Scientist: The target is a TfoX N-terminal domain-containing protein from Hyphomicrobiales: MMGPFDAKVLRGRIEAVLGPEAHALEIAFRPMFGGITGYAFGRNFVSLSDVGLALKLGADDRAALLALGGRPLQYDPGGPVSKSSVVVPDDVLGDDARLGEWLRRSIAFCRAAPATPRRPRARPAKQPPRREP

The starting design is a 71-residue minibinder: SEEEFWERLIRIAEERAREYEGYDEDILFMVLSQLYKVLKRLVKEGIIDEELFKKAEKKIDELYEEAKGGD

How does it sit?

Colleague: All structures and binding outcomes here are computed, not measured. The binder's second helix lies against the target's Phe33, Tyr75 and the loop running on to Ser84. The binder loop before that helix meets the target's Arg30, Met32 and Lys56, while the third helix reaches target Ser82 and Lys83.

Scientist: The first round is Ile27Glu/Tyr64Leu. Ile27, in the second helix, grazes target Met32, Phe33, Tyr39 and Asn44. Tyr64, in the third, rests on target Ser82 and hydrogen-bonds to the Lys83 backbone. What is the impact?

Colleague: Predicted binding strength decreases. Glu27 gains a salt bridge to target Arg30 and a hydrogen bond to Tyr39, but Leu64 touches only target Pro80. The pose shifts, and binder Asp24 loses its salt bridge to target Lys56. The new bonds apparently don't repay those losses.

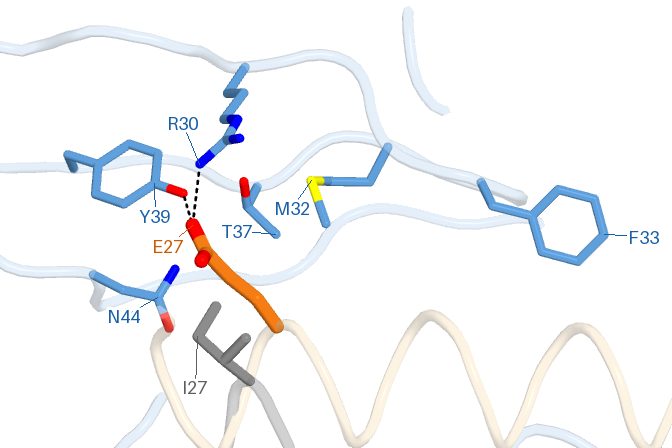
Ile27Glu near target Arg30, Met32 and Tyr39, with the old side chain gray, the new one orange and target residues blue. Each close-up shows one of several predicted models, with close polar atoms joined by dashes; only those that persist from model to model count as bonds in the text.

Scientist: In Val31Ala/Glu65Asp, Val31 lies against target Phe33 and Glu65 pairs with target Lys83. Is this a weaker or stronger partner?

Colleague: Much stronger, the predictions say, and it becomes the parent. Both contacts survive, while binder Asp24 gains a hydrogen bond to target Asn44 and binder Ile27 settles against target Met32. Shorter side chains may allow closer seating, though neither substitution can take sole credit.

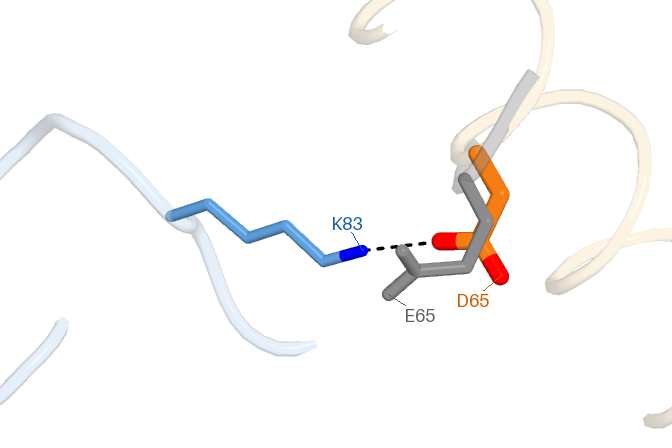
Glu65Asp beside target Lys83.

Scientist: The loop's Glu21 has a salt bridge to target Arg30 and a backbone hydrogen bond to target Tyr39, while Tyr64 holds target Ser82 and Lys83. Does Glu21Tyr/Tyr64Arg hurt binding?

Colleague: Yes, predicted binding suffers badly. No reliable pose emerges, so there are no new contacts to interpret. Disturbing both ends of the interface at once may be too much.

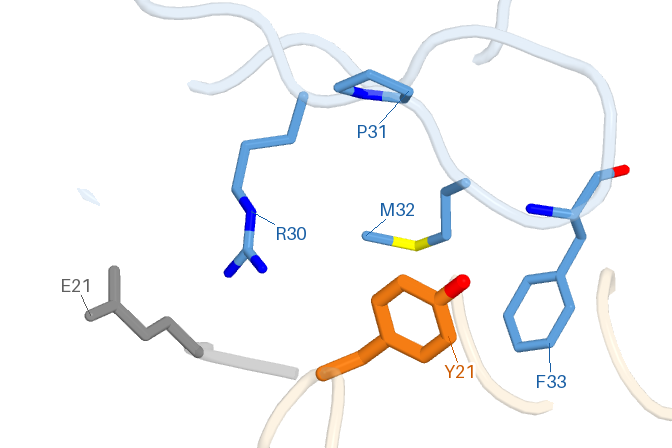
Glu21Tyr overlaid on the parent's pose, near target Arg30, Pro31, Met32 and Phe33.

Scientist: Ile60Phe/Leu63Phe changes the third helix, where Ile60 brushes target Pro80 and Leu63 has no lasting target contact. What happens?

Colleague: Modelled binding drops sharply, although Phe60 meets target Pro80 and Phe63 meets target Arg119. Added contacts don't explain a loss; perhaps the rings crowd the binder's own helices.

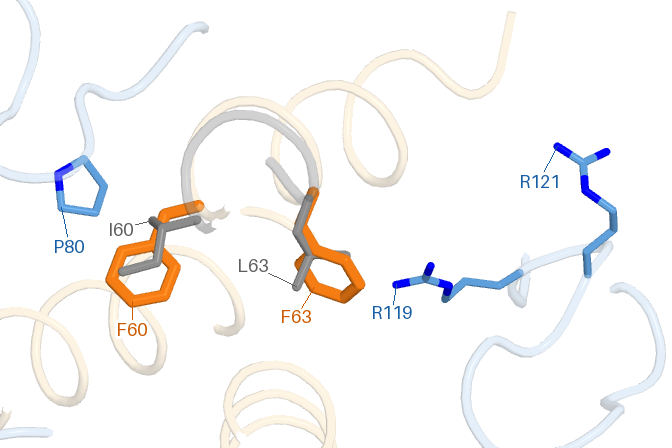
Ile60Phe and Leu63Phe with target Pro80, Arg119 and Arg121.

Scientist: Met30 nestles among target Met32, Phe33 and Tyr75, and Ala31 touches that same Phe33. Is Met30Glu/Ala31Leu weaker or stronger?

Colleague: Far weaker, by prediction. Glu30 hydrogen-bonds to target Ser47 and Tyr75 but leaves Met32, and Leu31 stays on target Phe33. The binder moves, pulling its Tyr20 off target Met32 and Phe33. Burying a charge in this greasy patch is probably costly, and leucine's bulk may add to it.

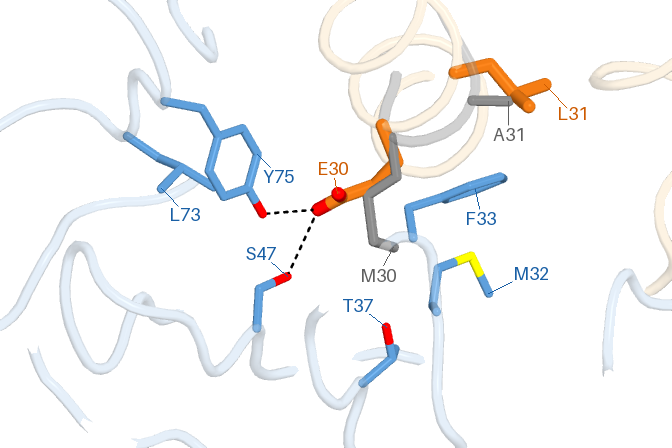
Met30Glu and Ala31Leu among target Met32, Phe33, Ser47 and Tyr75.

Scientist: Glu21 still engages target Arg30 and Tyr39, and Lys68, late in the third helix, leans on target Lys83. Does Glu21Pro/Lys68Ala hurt?

Colleague: No, it is predicted to help, and this is the new parent. Pro21 trades the salt bridge for packing against target Arg30 and keeps the backbone bond to Tyr39. Ala68 only skims target Lys83. Proline may stiffen the loop, and alanine removes a positive charge beside another; either could contribute.

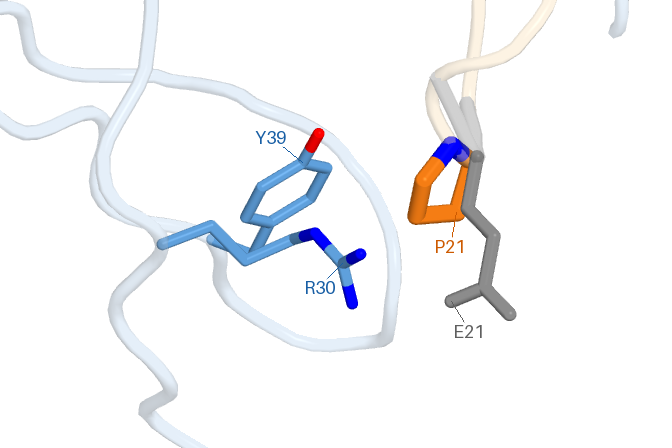
Glu21Pro with target Arg30 and Tyr39.

Scientist: Now Ile27Glu/Tyr64Leu on this parent, where Ile27 sits on target Met32 and Tyr64 on target Ser82 and Lys83. What is the effect?

Colleague: Computed binding strength falls steeply. Glu27 touches target Met32 without the earlier salt bridge, and Leu64 again reaches only target Pro80. The pose changes, detaching binder Pro21 from target Arg30 and Tyr39. The glutamate now seems to have nothing to offset its charge.

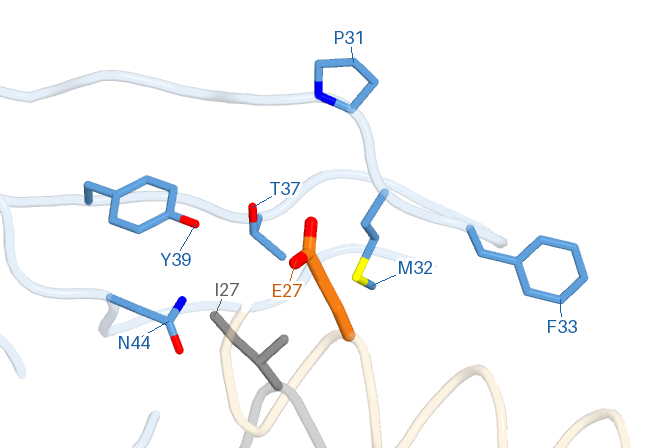
Ile27Glu near target Met32, Phe33, Tyr39 and Asn44.

Scientist: For Ala31Val/Ala68Phe, Ala31 contacts target Phe33 and Ala68 is just within reach of target Lys83. Weaker or stronger?

Colleague: Weaker, it appears from the modelling. Val31 keeps that contact and Phe68 lies against target Lys83, but binder Tyr20 loses target Phe33. Extra bulk at 31 may disturb the packing around that ring.

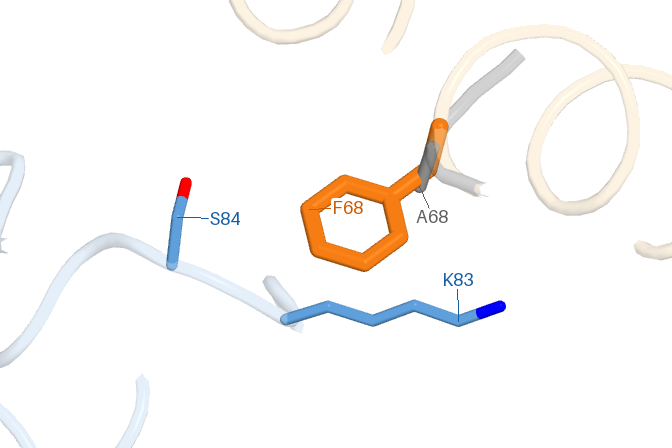
Ala68Phe beside target Lys83 and Ser84, with the old binder overlaid on the new pose.

Scientist: In the second helix, Glu25 grazes target Lys56. Tyr36 covers target Asp76, Gly78, Gly79 and Pro80, hydrogen-bonding to the Gly78 backbone. Does Glu25Ala/Tyr36Trp hurt binding?

Colleague: No, predicted binding improves, and both substitutions carry forward. Ala25 makes no lasting contact, and Trp36 covers the same loop without the hydrogen bond. Binder Lys37 gains a salt bridge to target Asp76, while binder Lys40 releases target Pro77. A broad ring plausibly suits the exposed glycine backbone, though alanine may also steady the helix.

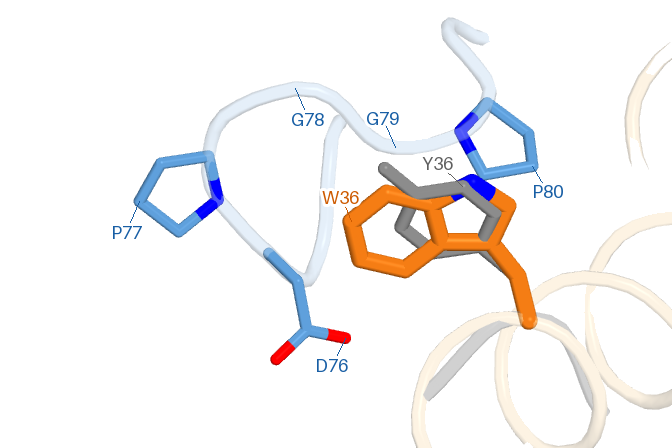
Tyr36Trp against the target loop from Asp76 to Pro80.

Scientist: Tyr20Asn/Asp24Leu alters the loop. Tyr20 rests on target Met32 and Phe33, and Asp24 bonds with target Asn44 and Lys56. What follows?

Colleague: Expected binding strength decreases greatly. Asn20 turns to target Arg43 and Asn44, Leu24 finds no regular partner, and the displaced binder loses Pro21's contacts. Removing both hydrophobic cover and a charge pair likely unseats the loop.

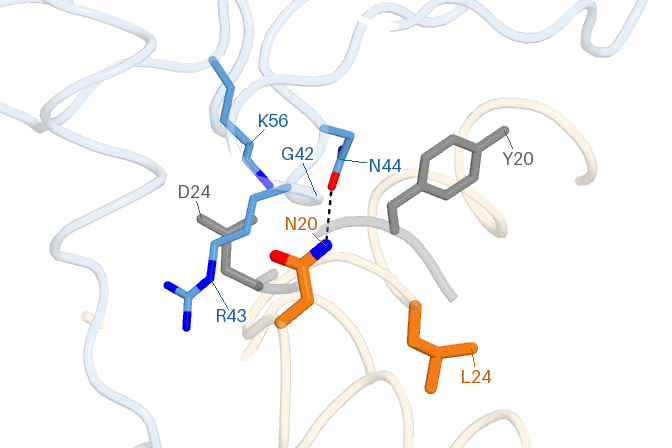
Tyr20Asn and Asp24Leu near target Arg43, Asn44 and Lys56, with the old binder overlaid on the new pose.

Scientist: Pro21 holds target Arg30 and Tyr39, whereas the third helix's Glu66 has no stable target contact. Is Pro21Ala/Glu66Tyr a weaker or stronger partner?

Colleague: Much weaker in the predictions. Neither new residue engages the target steadily, the pose shifts, and binder Asp24 loses target Asn44. That fits proline shaping the loop, though Tyr66 may share the blame.

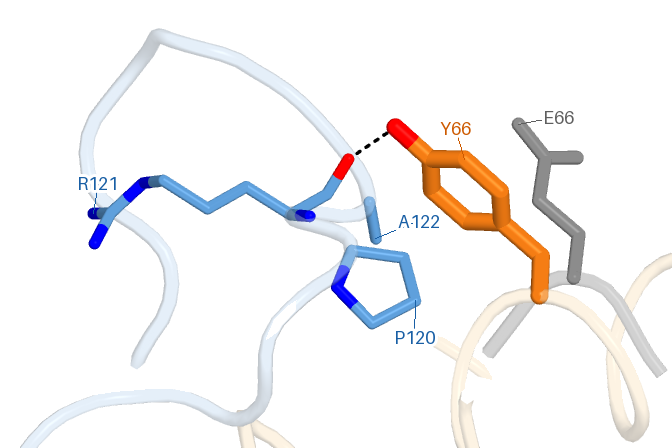
Glu66Tyr with target Pro120, Arg121 and Ala122, the old binder overlaid on the new pose.

Scientist: Ala31 sits against target Phe33, and Glu57, in the third helix, brushes target Gly78. Does Ala31Gln/Glu57Leu hurt?

Colleague: Yes, a large loss is predicted. Gln31 still touches target Phe33, and Leu57 has no persistent contact. The contacts explain little, but every variant enlarging Ala31 so far has lost, always alongside another substitution.

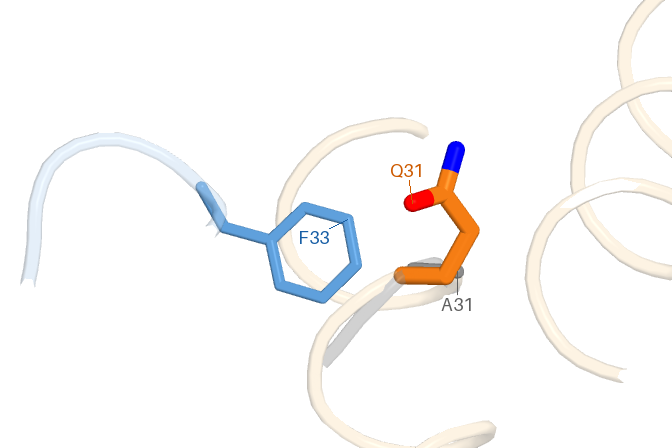
Ala31Gln beside target Phe33, with the old binder overlaid on the new pose.

Scientist: Take Tyr64Arg/Asp71Gln. Tyr64 holds target Ser82 and Lys83, and the terminal Asp71 lightly touches that lysine. What is the impact?

Colleague: Predicted binding strength decreases sharply. Gln71 stays marginal, while Arg64 moves to target Pro80 and forms a salt bridge with Asp76. The binder shifts, its Phe29 leaving target Leu73 and its Met30 leaving target Phe33. The new charge pair seems to come at the expense of central packing.

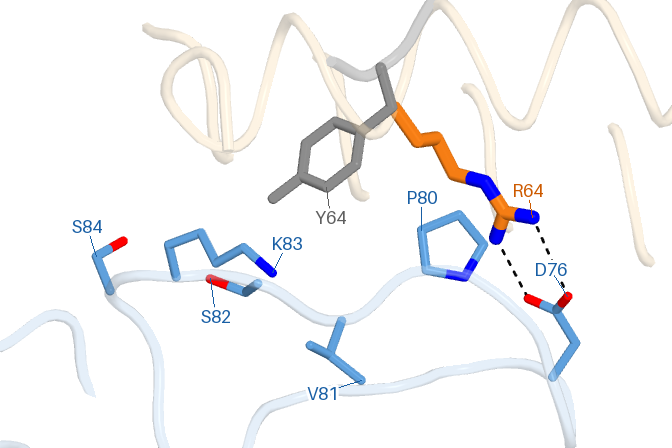
Tyr64Arg with target Asp76, Pro80, Ser82 and Lys83.

Scientist: Asp24 links target Asn44 and Lys56, and in this parent Ala68 rests on target Lys83. Is Asp24Glu/Ala68Tyr weaker or stronger?

Colleague: Far weaker, as modelled. Glu24 pairs with target Arg43 and Lys56 but drops Asn44. Tyr68 lies on target Lys83 and Ser84, hydrogen-bonding to the lysine's backbone. These gains don't account for the result; aspartate's shorter reach may matter, or a ring may fit poorly at 68.

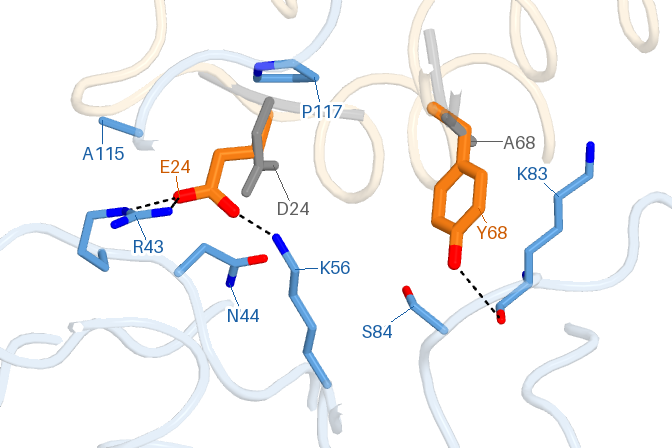
Asp24Glu and Ala68Tyr with target Arg43, Asn44, Lys56, Lys83 and Ser84, the old binder overlaid on the new pose.

Scientist: The loop's Tyr23 has no lasting target contact, while Tyr64 retains target Ser82 and Lys83. Does Tyr23Phe/Tyr64Asn hurt binding?

Colleague: Yes, severely, according to the predictions. Phe23 grazes target Thr116, and Asn64 bonds to the target's Val81 backbone instead. The pose moves, and binder Asp24 and Lys37 lose target Asn44 and Asp76 respectively. No replacement for Tyr64 has reproduced its hold, suggesting that its ring and hydroxyl together position the binder.

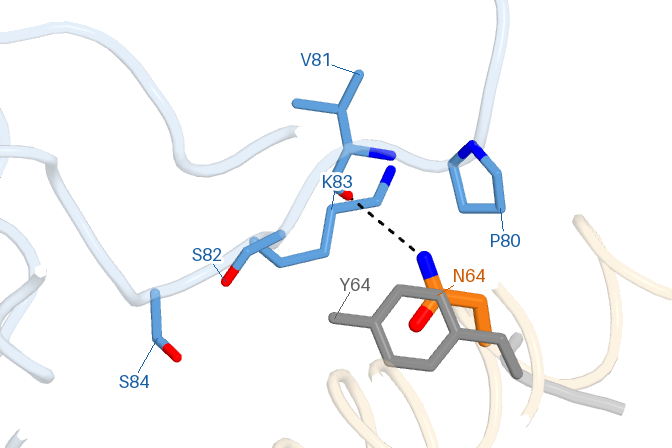
Tyr64Asn beside the target stretch from Pro80 to Ser84.

Scientist: In Tyr23Thr/Glu66Arg, neither original residue touches the target consistently. What happens to binding?

Colleague: The computed strength drops greatly. The replacements make no steady contact either, yet the binder shifts, its Tyr20 leaving target Met32 and Phe33 and its Pro21 leaving target Arg30. The effect is presumably indirect, perhaps because Tyr23 supports the loop.

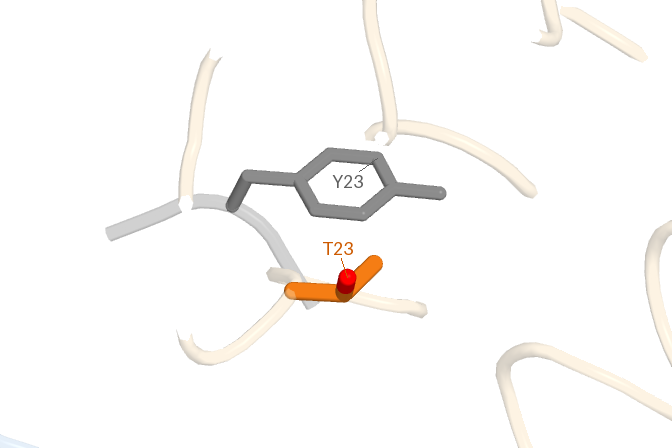
Tyr23Thr with the old binder overlaid on the new pose, and no target residue close enough to draw.

Scientist: Arg16, in the first helix, skims target Phe33. Asp26, in the second, forms a salt bridge with target Lys56 and a hydrogen bond with Ser84. Is Arg16Val/Asp26Tyr weaker or stronger?

Colleague: Much weaker, the models indicate. Val16 loses touch, and Tyr26 reaches target Asn44, Ser47 and Tyr75, hydrogen-bonding to the last two. Those contacts probably cannot replace a compact acid matched to the target's lysine.

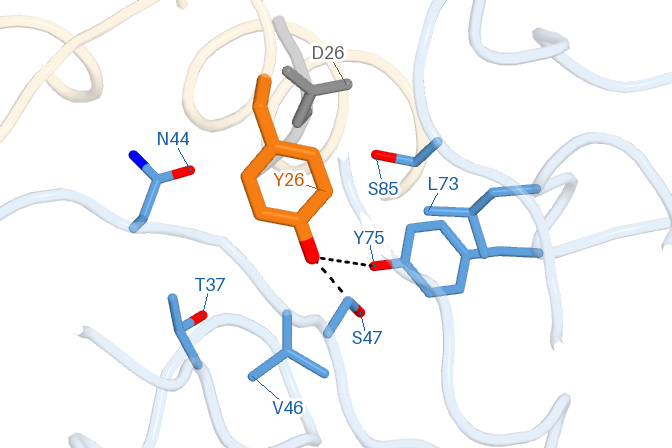
Asp26Tyr among target Asn44, Ser47 and Tyr75.

Scientist: Arg16 still skims target Phe33, and the binder's Ser33 lies against target Tyr75. Does Arg16Trp/Ser33Ile hurt?

Colleague: Yes, predicted binding is far poorer. Trp16 rests on target Phe33, and Ile33 on target Tyr75 and Pro80. The contacts offer no clear cause; isoleucine may crowd a tight spot, or Arg16 may support the binder's fold.

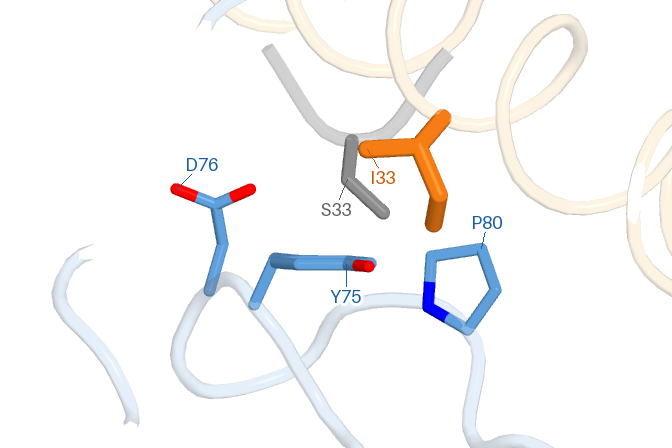
Ser33Ile beside target Tyr75, Asp76 and Pro80.

Scientist: Which design is best overall?

Colleague: The one carrying Glu21Pro/Glu25Ala/Val31Ala/Tyr36Trp/Glu65Asp/Lys68Ala. It is predicted to bind far better than the start, with a confidently modelled interface. Its sequence is: SEEEFWERLIRIAEERAREYPGYDADILFMALSQLWKVLKRLVKEGIIDEELFKKAEKKIDELYDEAAGGD

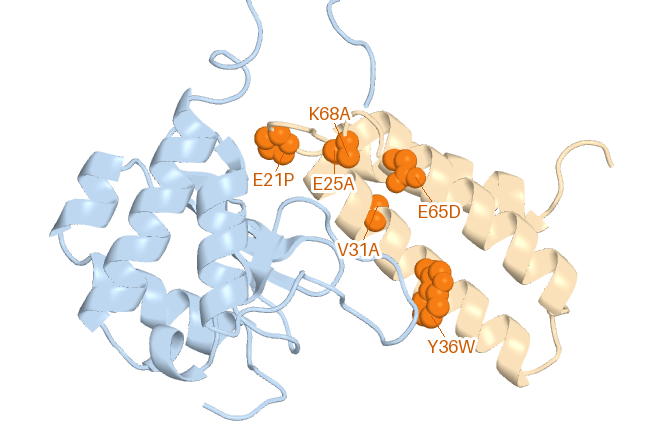
The final complex, with the target pale blue, the binder pale orange and side chains that differ from the start as orange spheres.

Scientist: So what does this target want from a binder?

Colleague: The predictions favor a hydrophobic center, with binder Tyr20, Ile27 and Met30 around target Met32 and Phe33, and binder Phe29 against target Leu73, Tyr75 and Pro80 through Ser82. Small residues at binder positions 31 and 33 appear to let that center fit closely, and a broad aromatic at 36 suits the target's glycine-rich loop.

Around the center, they favor binder Pro21 against target Arg30, short acids at 24 and 26 for target Lys56, and Lys37 for target Asp76. Target Lys83 is best served by binder Tyr64, Asp65 and a small residue at 68.

They disfavor acids at binder positions 27 and 30, extra bulk at 31, 60, 63 or 68, and replacing Tyr64 or the loop-supporting candidate Tyr23. Because substitutions came in pairs, each preference is an inference. Across the rounds, preserving the pose and both ends of the interface seems to matter more than adding contacts.